Side-chain preferences of a minibinder against TraN

A phenylalanine on an exposed strand marks the site considered here on the conjugative transposon protein TraN from Bacteroidales. Other aromatic and aliphatic side chains lie around it, with charged residues nearby.

The target sequence is: MRFCVTNIFVDNDILLFRFGLHNRSQIGYTIDFIRFYIQDAKKRKKTAVQQLEQQPLFSFNRPEEVAALSSCDFTVALPKFTIPDKKVLIIEIQERNGGRHFYYKLKNKQLINAEILFPEIVGKP

The starting design, a 79-residue minibinder, is: GELYRKHINAKNGEKVILKFKGKNVRLRIITFDKKTGETTTLLFESKLPAEKVELFAKTAIKFHMKVYGATEITIIQIN

That phenylalanine, target Phe60, initially meets Ala60, Phe63 and His64 of the binder's helix. All structures and effects on binding are computed, so they are plausible estimates and not measurements. Each candidate is made from, and compared with, the incumbent, the best design up to that point.

1. The edit N9L, in the binder's first strand, has a strongly positive predicted effect and is carried forward. Neither side chain keeps contact with the target, but the pose shifts: binder Leu42 settles against target Asn61, and the backbone of binder Leu43 hydrogen-bonds to that residue. Binder Lys66 gives up its bond to the backbone of target Ile116. Leucine presumably acts indirectly, through the binder's fold.

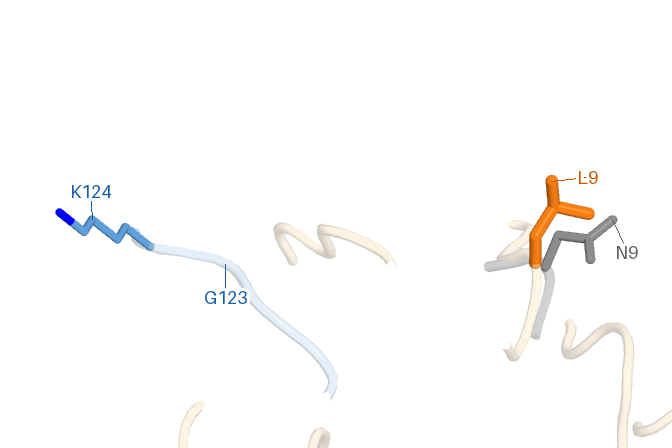
N9L with target Gly123 and Lys124, showing the old side chain in gray, the new in orange and target residues in blue. Here and below, any dashes link polar atoms that lie close in one sampled model; only those that persist from model to model count as bonds in the text.

2. Together, E45I in the third strand and F63H in the helix give a strongly negative prediction. Binder position 45 loses its backbone pairing with target Ser59. Histidine retains target Phe60 and Thr75, hydrogen-bonding to the latter, but loses Phe9 and Leu16. A smaller, more polar ring may suit this hydrophobic patch poorly, although either edit could be responsible.

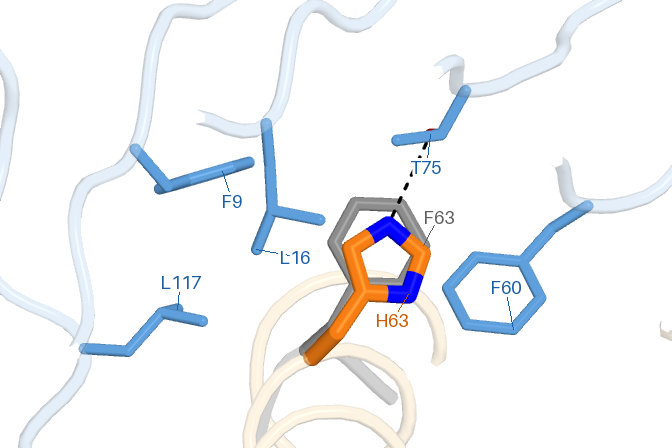
F63H among target Phe9, Leu16, Phe60, Thr75 and Leu117.

3. For F20L in a loop and A60I in the helix, the predicted effect is positive, and both enter the incumbent. Binder position 20 has no lasting target contact, while isoleucine, like alanine before it, rests on target Phe60. Binder Ser46 gains a hydrogen bond to the backbone of target Leu57. Fuller coverage of the aromatic ring is a plausible cause, but the loop edit may also contribute.

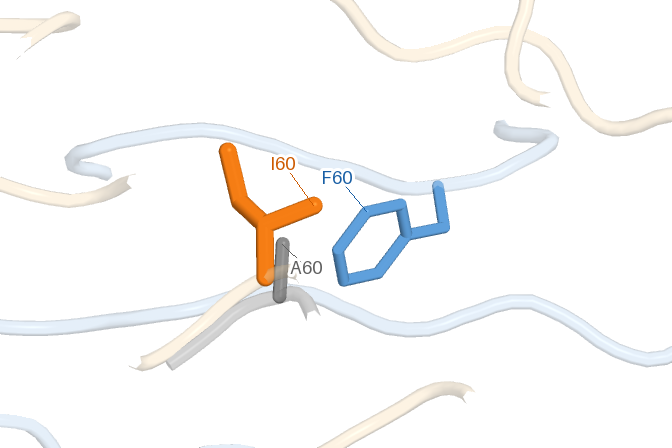
A60I beside target Phe60.

4. Combining the helix edits F56L and I60F has a large negative predicted effect. In the incumbent, binder Phe56 lies against target Ile14, Leu57 and Phe58, and binder Ile60 against target Phe60. The candidate cannot be placed reliably, so its contacts are unknown. Shrinking one side chain while enlarging the other may spoil the helix's fit.

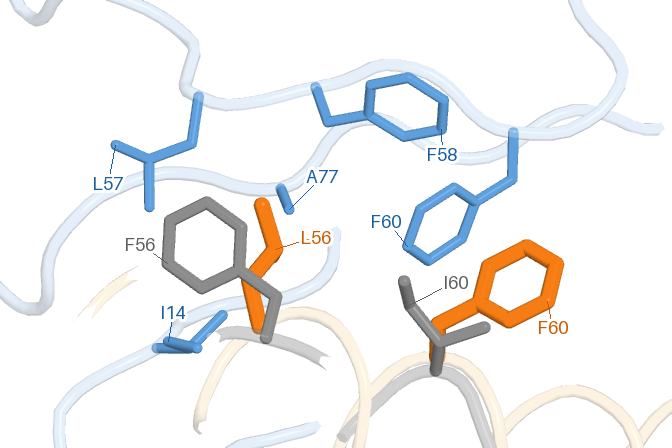
F56L and I60F with target Ile14, Leu57, Phe58, Phe60 and Ala77.

5. The predicted effect of L43H, in the third strand, is neutral, and the incumbent stands. Histidine makes the same backbone hydrogen bonds to target Asn61 as leucine, which probably explains why the side chain matters little.

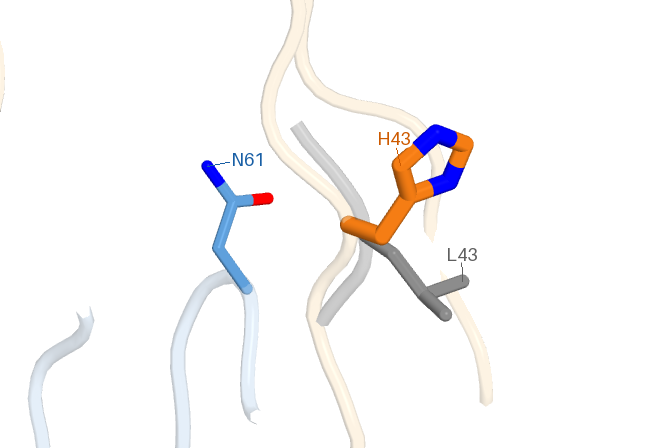
L43H beside target Asn61.

6. With I60W and V67D in the helix, the prediction is sharply negative. Binder Ile60 previously touched target Phe60, and binder Val67 met target Phe9 and Arg18; no dependable arrangement emerges for their replacements. Tryptophan may be too bulky, or aspartate costly to bury despite the nearby arginine, and this candidate cannot separate the two.

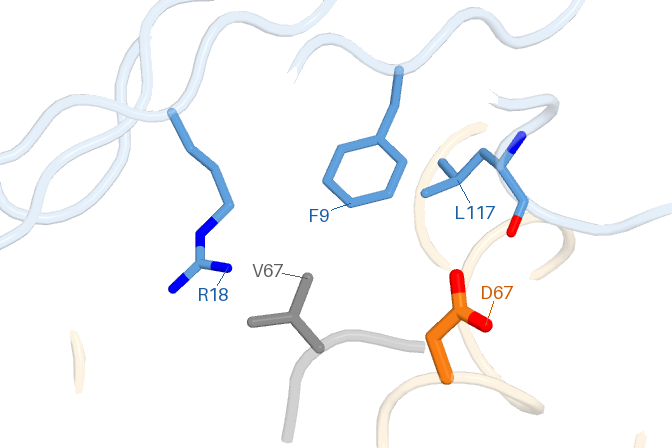
V67D laid onto the earlier pose, with target Phe9, Arg18 and Leu117.

7. G13Y, in a binder loop, has a positive predicted effect and is retained. Glycine made no persistent contact, whereas tyrosine reaches Pro119 and Val122 in a target loop. Aromatic rings sit well against proline, and this added surface appears to outweigh the packing lost between binder Thr59 and target Leu16, and between binder Lys62 and target Asp11.

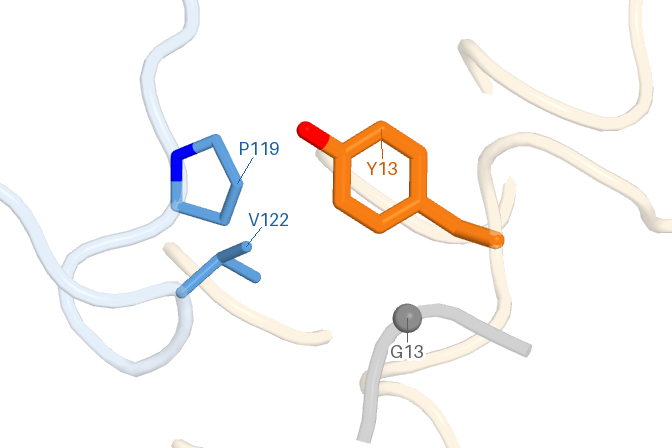
G13Y with target Pro119 and Val122, the old binder laid onto the new pose.

8. The helix edit K62A leaves the prediction essentially unchanged and is not adopted. Lysine's salt bridge to target Asp11 and its contact with Pro119 disappear, while alanine touches target Leu117 and Phe118. Binder Tyr13 and Lys58 also reach target Phe118, perhaps compensating for the lost charge pair.

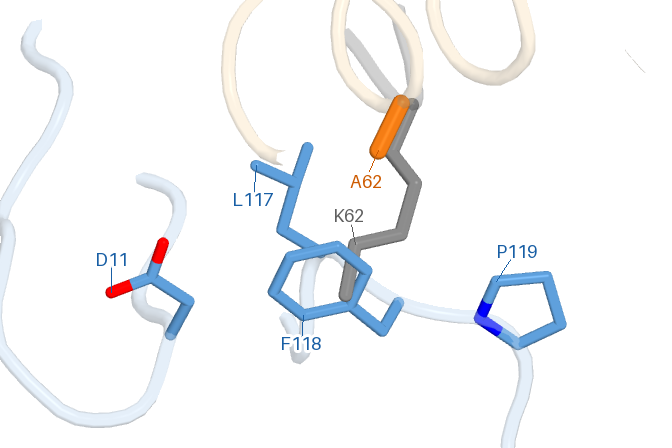
K62A with target Asp11, Leu117, Phe118 and Pro119.

9. E45H, in the third strand, is neutral in predicted effect, so glutamate stays. Both residues pair with target Ser59 through the backbone, an interaction that needs no particular side-chain charge.

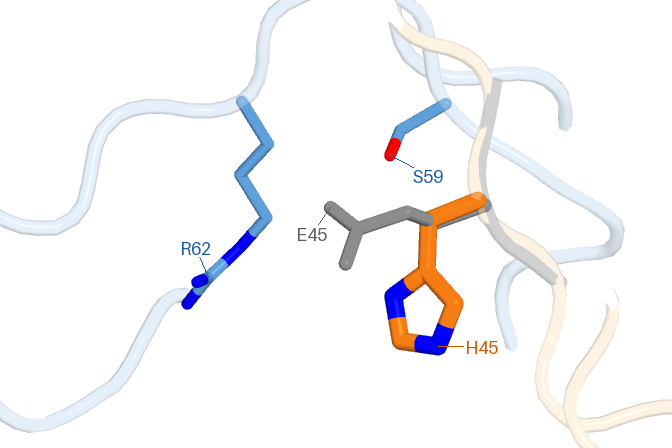
E45H near target Ser59 and Arg62.

10. Adding a hydroxyl through the helix edit F63Y has a negligible predicted effect, and the incumbent remains. Tyrosine preserves the packing against target Phe9, Phe60 and Thr75 and hydrogen-bonds to Thr75, though both it and binder Val67 lack the earlier contact with target Arg18. The large ring seems to matter more than the added bond.

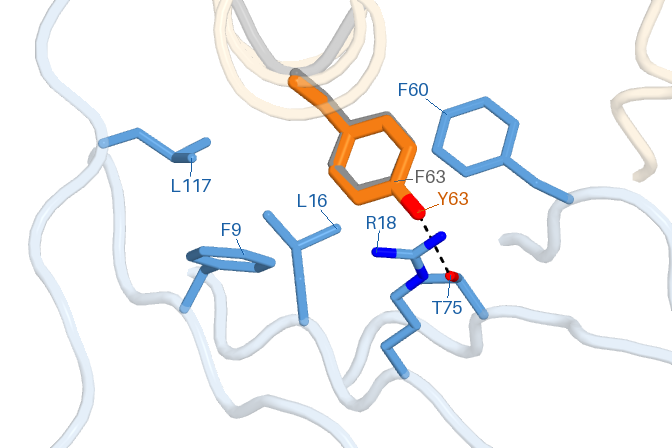
F63Y among target Phe9, Leu16, Arg18, Phe60, Thr75 and Leu117.

11. The predicted effect of F44S in the third strand with F63A in the helix is strongly negative. Serine loses the hold that binder Phe44 had on target Phe58 and Phe60. Alanine keeps target Phe60 but no longer reaches Phe9, Arg18 or Thr75. The binder shifts and its backbone pairing with target Asn61 breaks, suggesting that one or both rings help seat it.

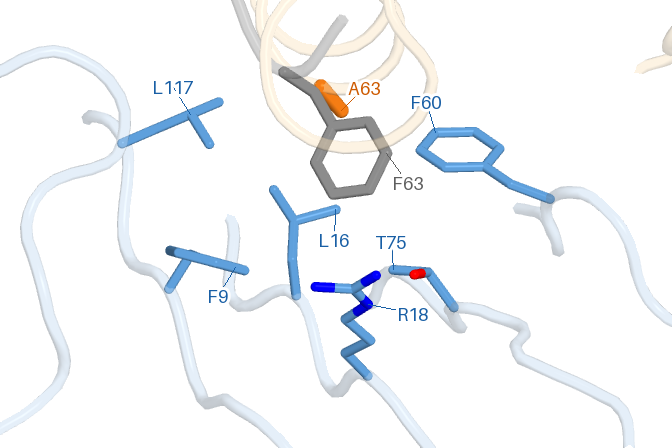
F63A with target Phe9, Leu16, Arg18, Phe60, Thr75 and Leu117.

12. On its own, F44S gives a negative prediction. This position again loses target Phe58 and Phe60, and binder Leu43 loses its hydrogen bonds to target Asn61. Hydrophobic packing here may therefore support the neighbouring strand pairing. The milder penalty implies that F63A added to the damage in the preceding candidate.

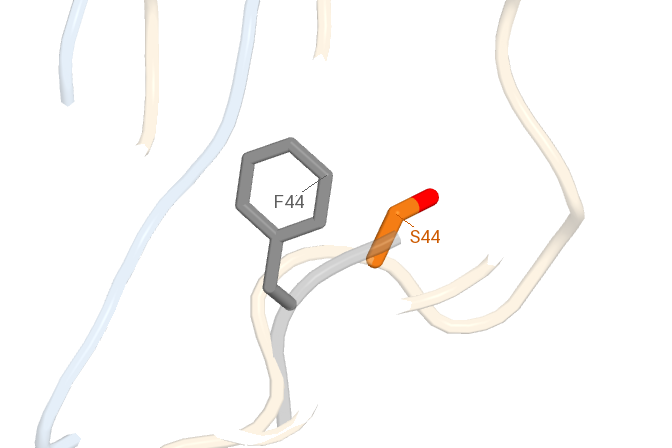
F44S with the old binder laid onto the new pose and no target residue near enough to draw.

13. For S46W, in the third strand, the predicted effect is negative. Tryptophan still touches target Phe58 but lacks serine's hydrogen bond to the backbone of target Leu57. Further along, binder Leu42 loses its packing and Leu43 its backbone pairing with target Asn61, as though the bulky ring displaces the strand.

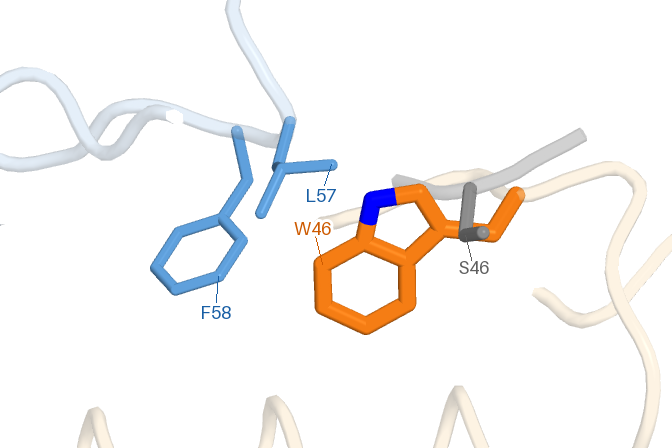
S46W beside target Leu57 and Phe58, the old binder laid onto the new pose.

14. T41E, also in the third strand, makes no appreciable predicted difference and is set aside. Threonine and glutamate both merely graze target Asn61, so the new charge probably has little to act on.

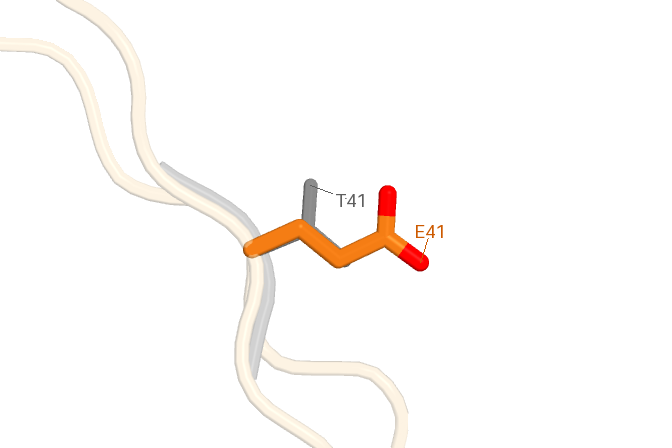
T41E, with no target residue close enough to show.

15. A large negative predicted effect follows from the helix edit F63D. The ring's contacts with target Phe9, Arg18, Phe60 and Thr75 vanish, and in the altered pose aspartate lies near the similarly charged target Glu120. A short carboxylate is presumably a poor match for the largely hydrophobic patch, and new contacts elsewhere do not make up the loss.

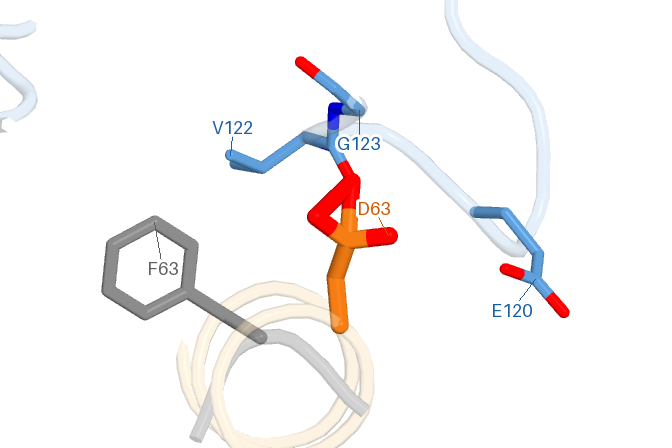
F63D with target Glu120, Val122 and Gly123, the old binder laid onto the new pose.

16. With L43S in the third strand, the prediction holds level, and leucine is kept. Serine maintains the backbone pairing with target Asn61, as histidine did. Binder Ser46 loses its bond to target Leu57 without evident cost, suggesting that this bond alone does not explain the S46W result.

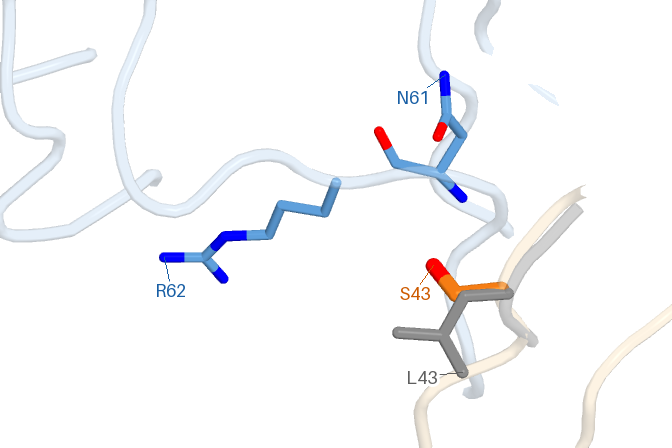
L43S near target Asn61 and Arg62.

17. F44L, in the same strand, has a neutral predicted effect and does not displace the incumbent. Unlike serine, leucine still contacts target Phe58 and Phe60, so a sizeable hydrophobic side chain appears sufficient without an aromatic ring.

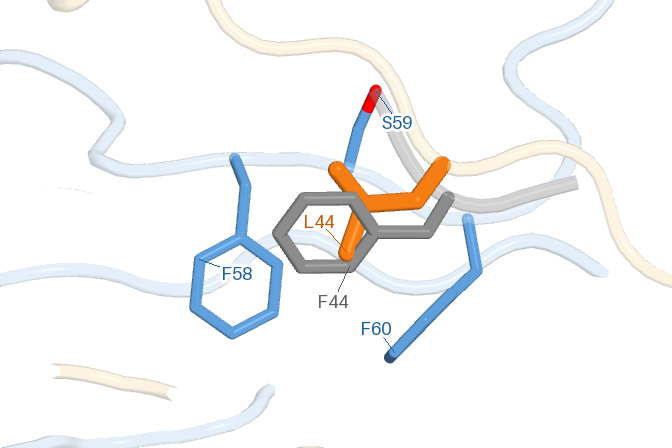
F44L with target Phe58, Ser59 and Phe60.

The best design overall is candidate 7, which carries N9L, F20L, A60I and G13Y. It is predicted to be far better than the start, and its interface is modelled with confidence.

Its sequence is: GELYRKHILAKNYEKVILKLKGKNVRLRIITFDKKTGETTTLLFESKLPAEKVELFAKTIIKFHMKVYGATEITIIQIN

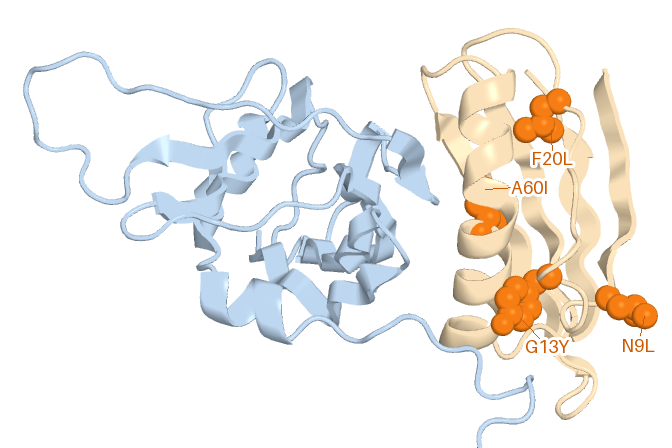
The final complex, with the target pale blue, the binder pale orange and side chains that differ from the start as orange spheres.

The predictions favor a binder that covers the hydrophobic surface around target Phe58 and Phe60 while pairing a strand with target Ser59 and Asn61. On the binder, this calls for phenylalanine or tyrosine at position 63 and phenylalanine or leucine at 44. Binder Phe56, Ile60 and Val67 complete the nonpolar face, although none is edited alone. Binder Tyr13 extends the interface to the target's Pro119 loop, and binder Leu9 helps without steady contact.

Binder positions 43 and 45 accept the substitutions that preserve their backbone pairing, while 41 tolerates glutamate and 62 can do without its salt bridge. The predictions disfavor aspartate at 63, serine at 44 and tryptophan at 46. Less certainly, because the evidence comes from paired edits, they also argue against histidine or alanine at 63, isoleucine at 45, leucine at 56, large aromatics at 60 and aspartate at 67.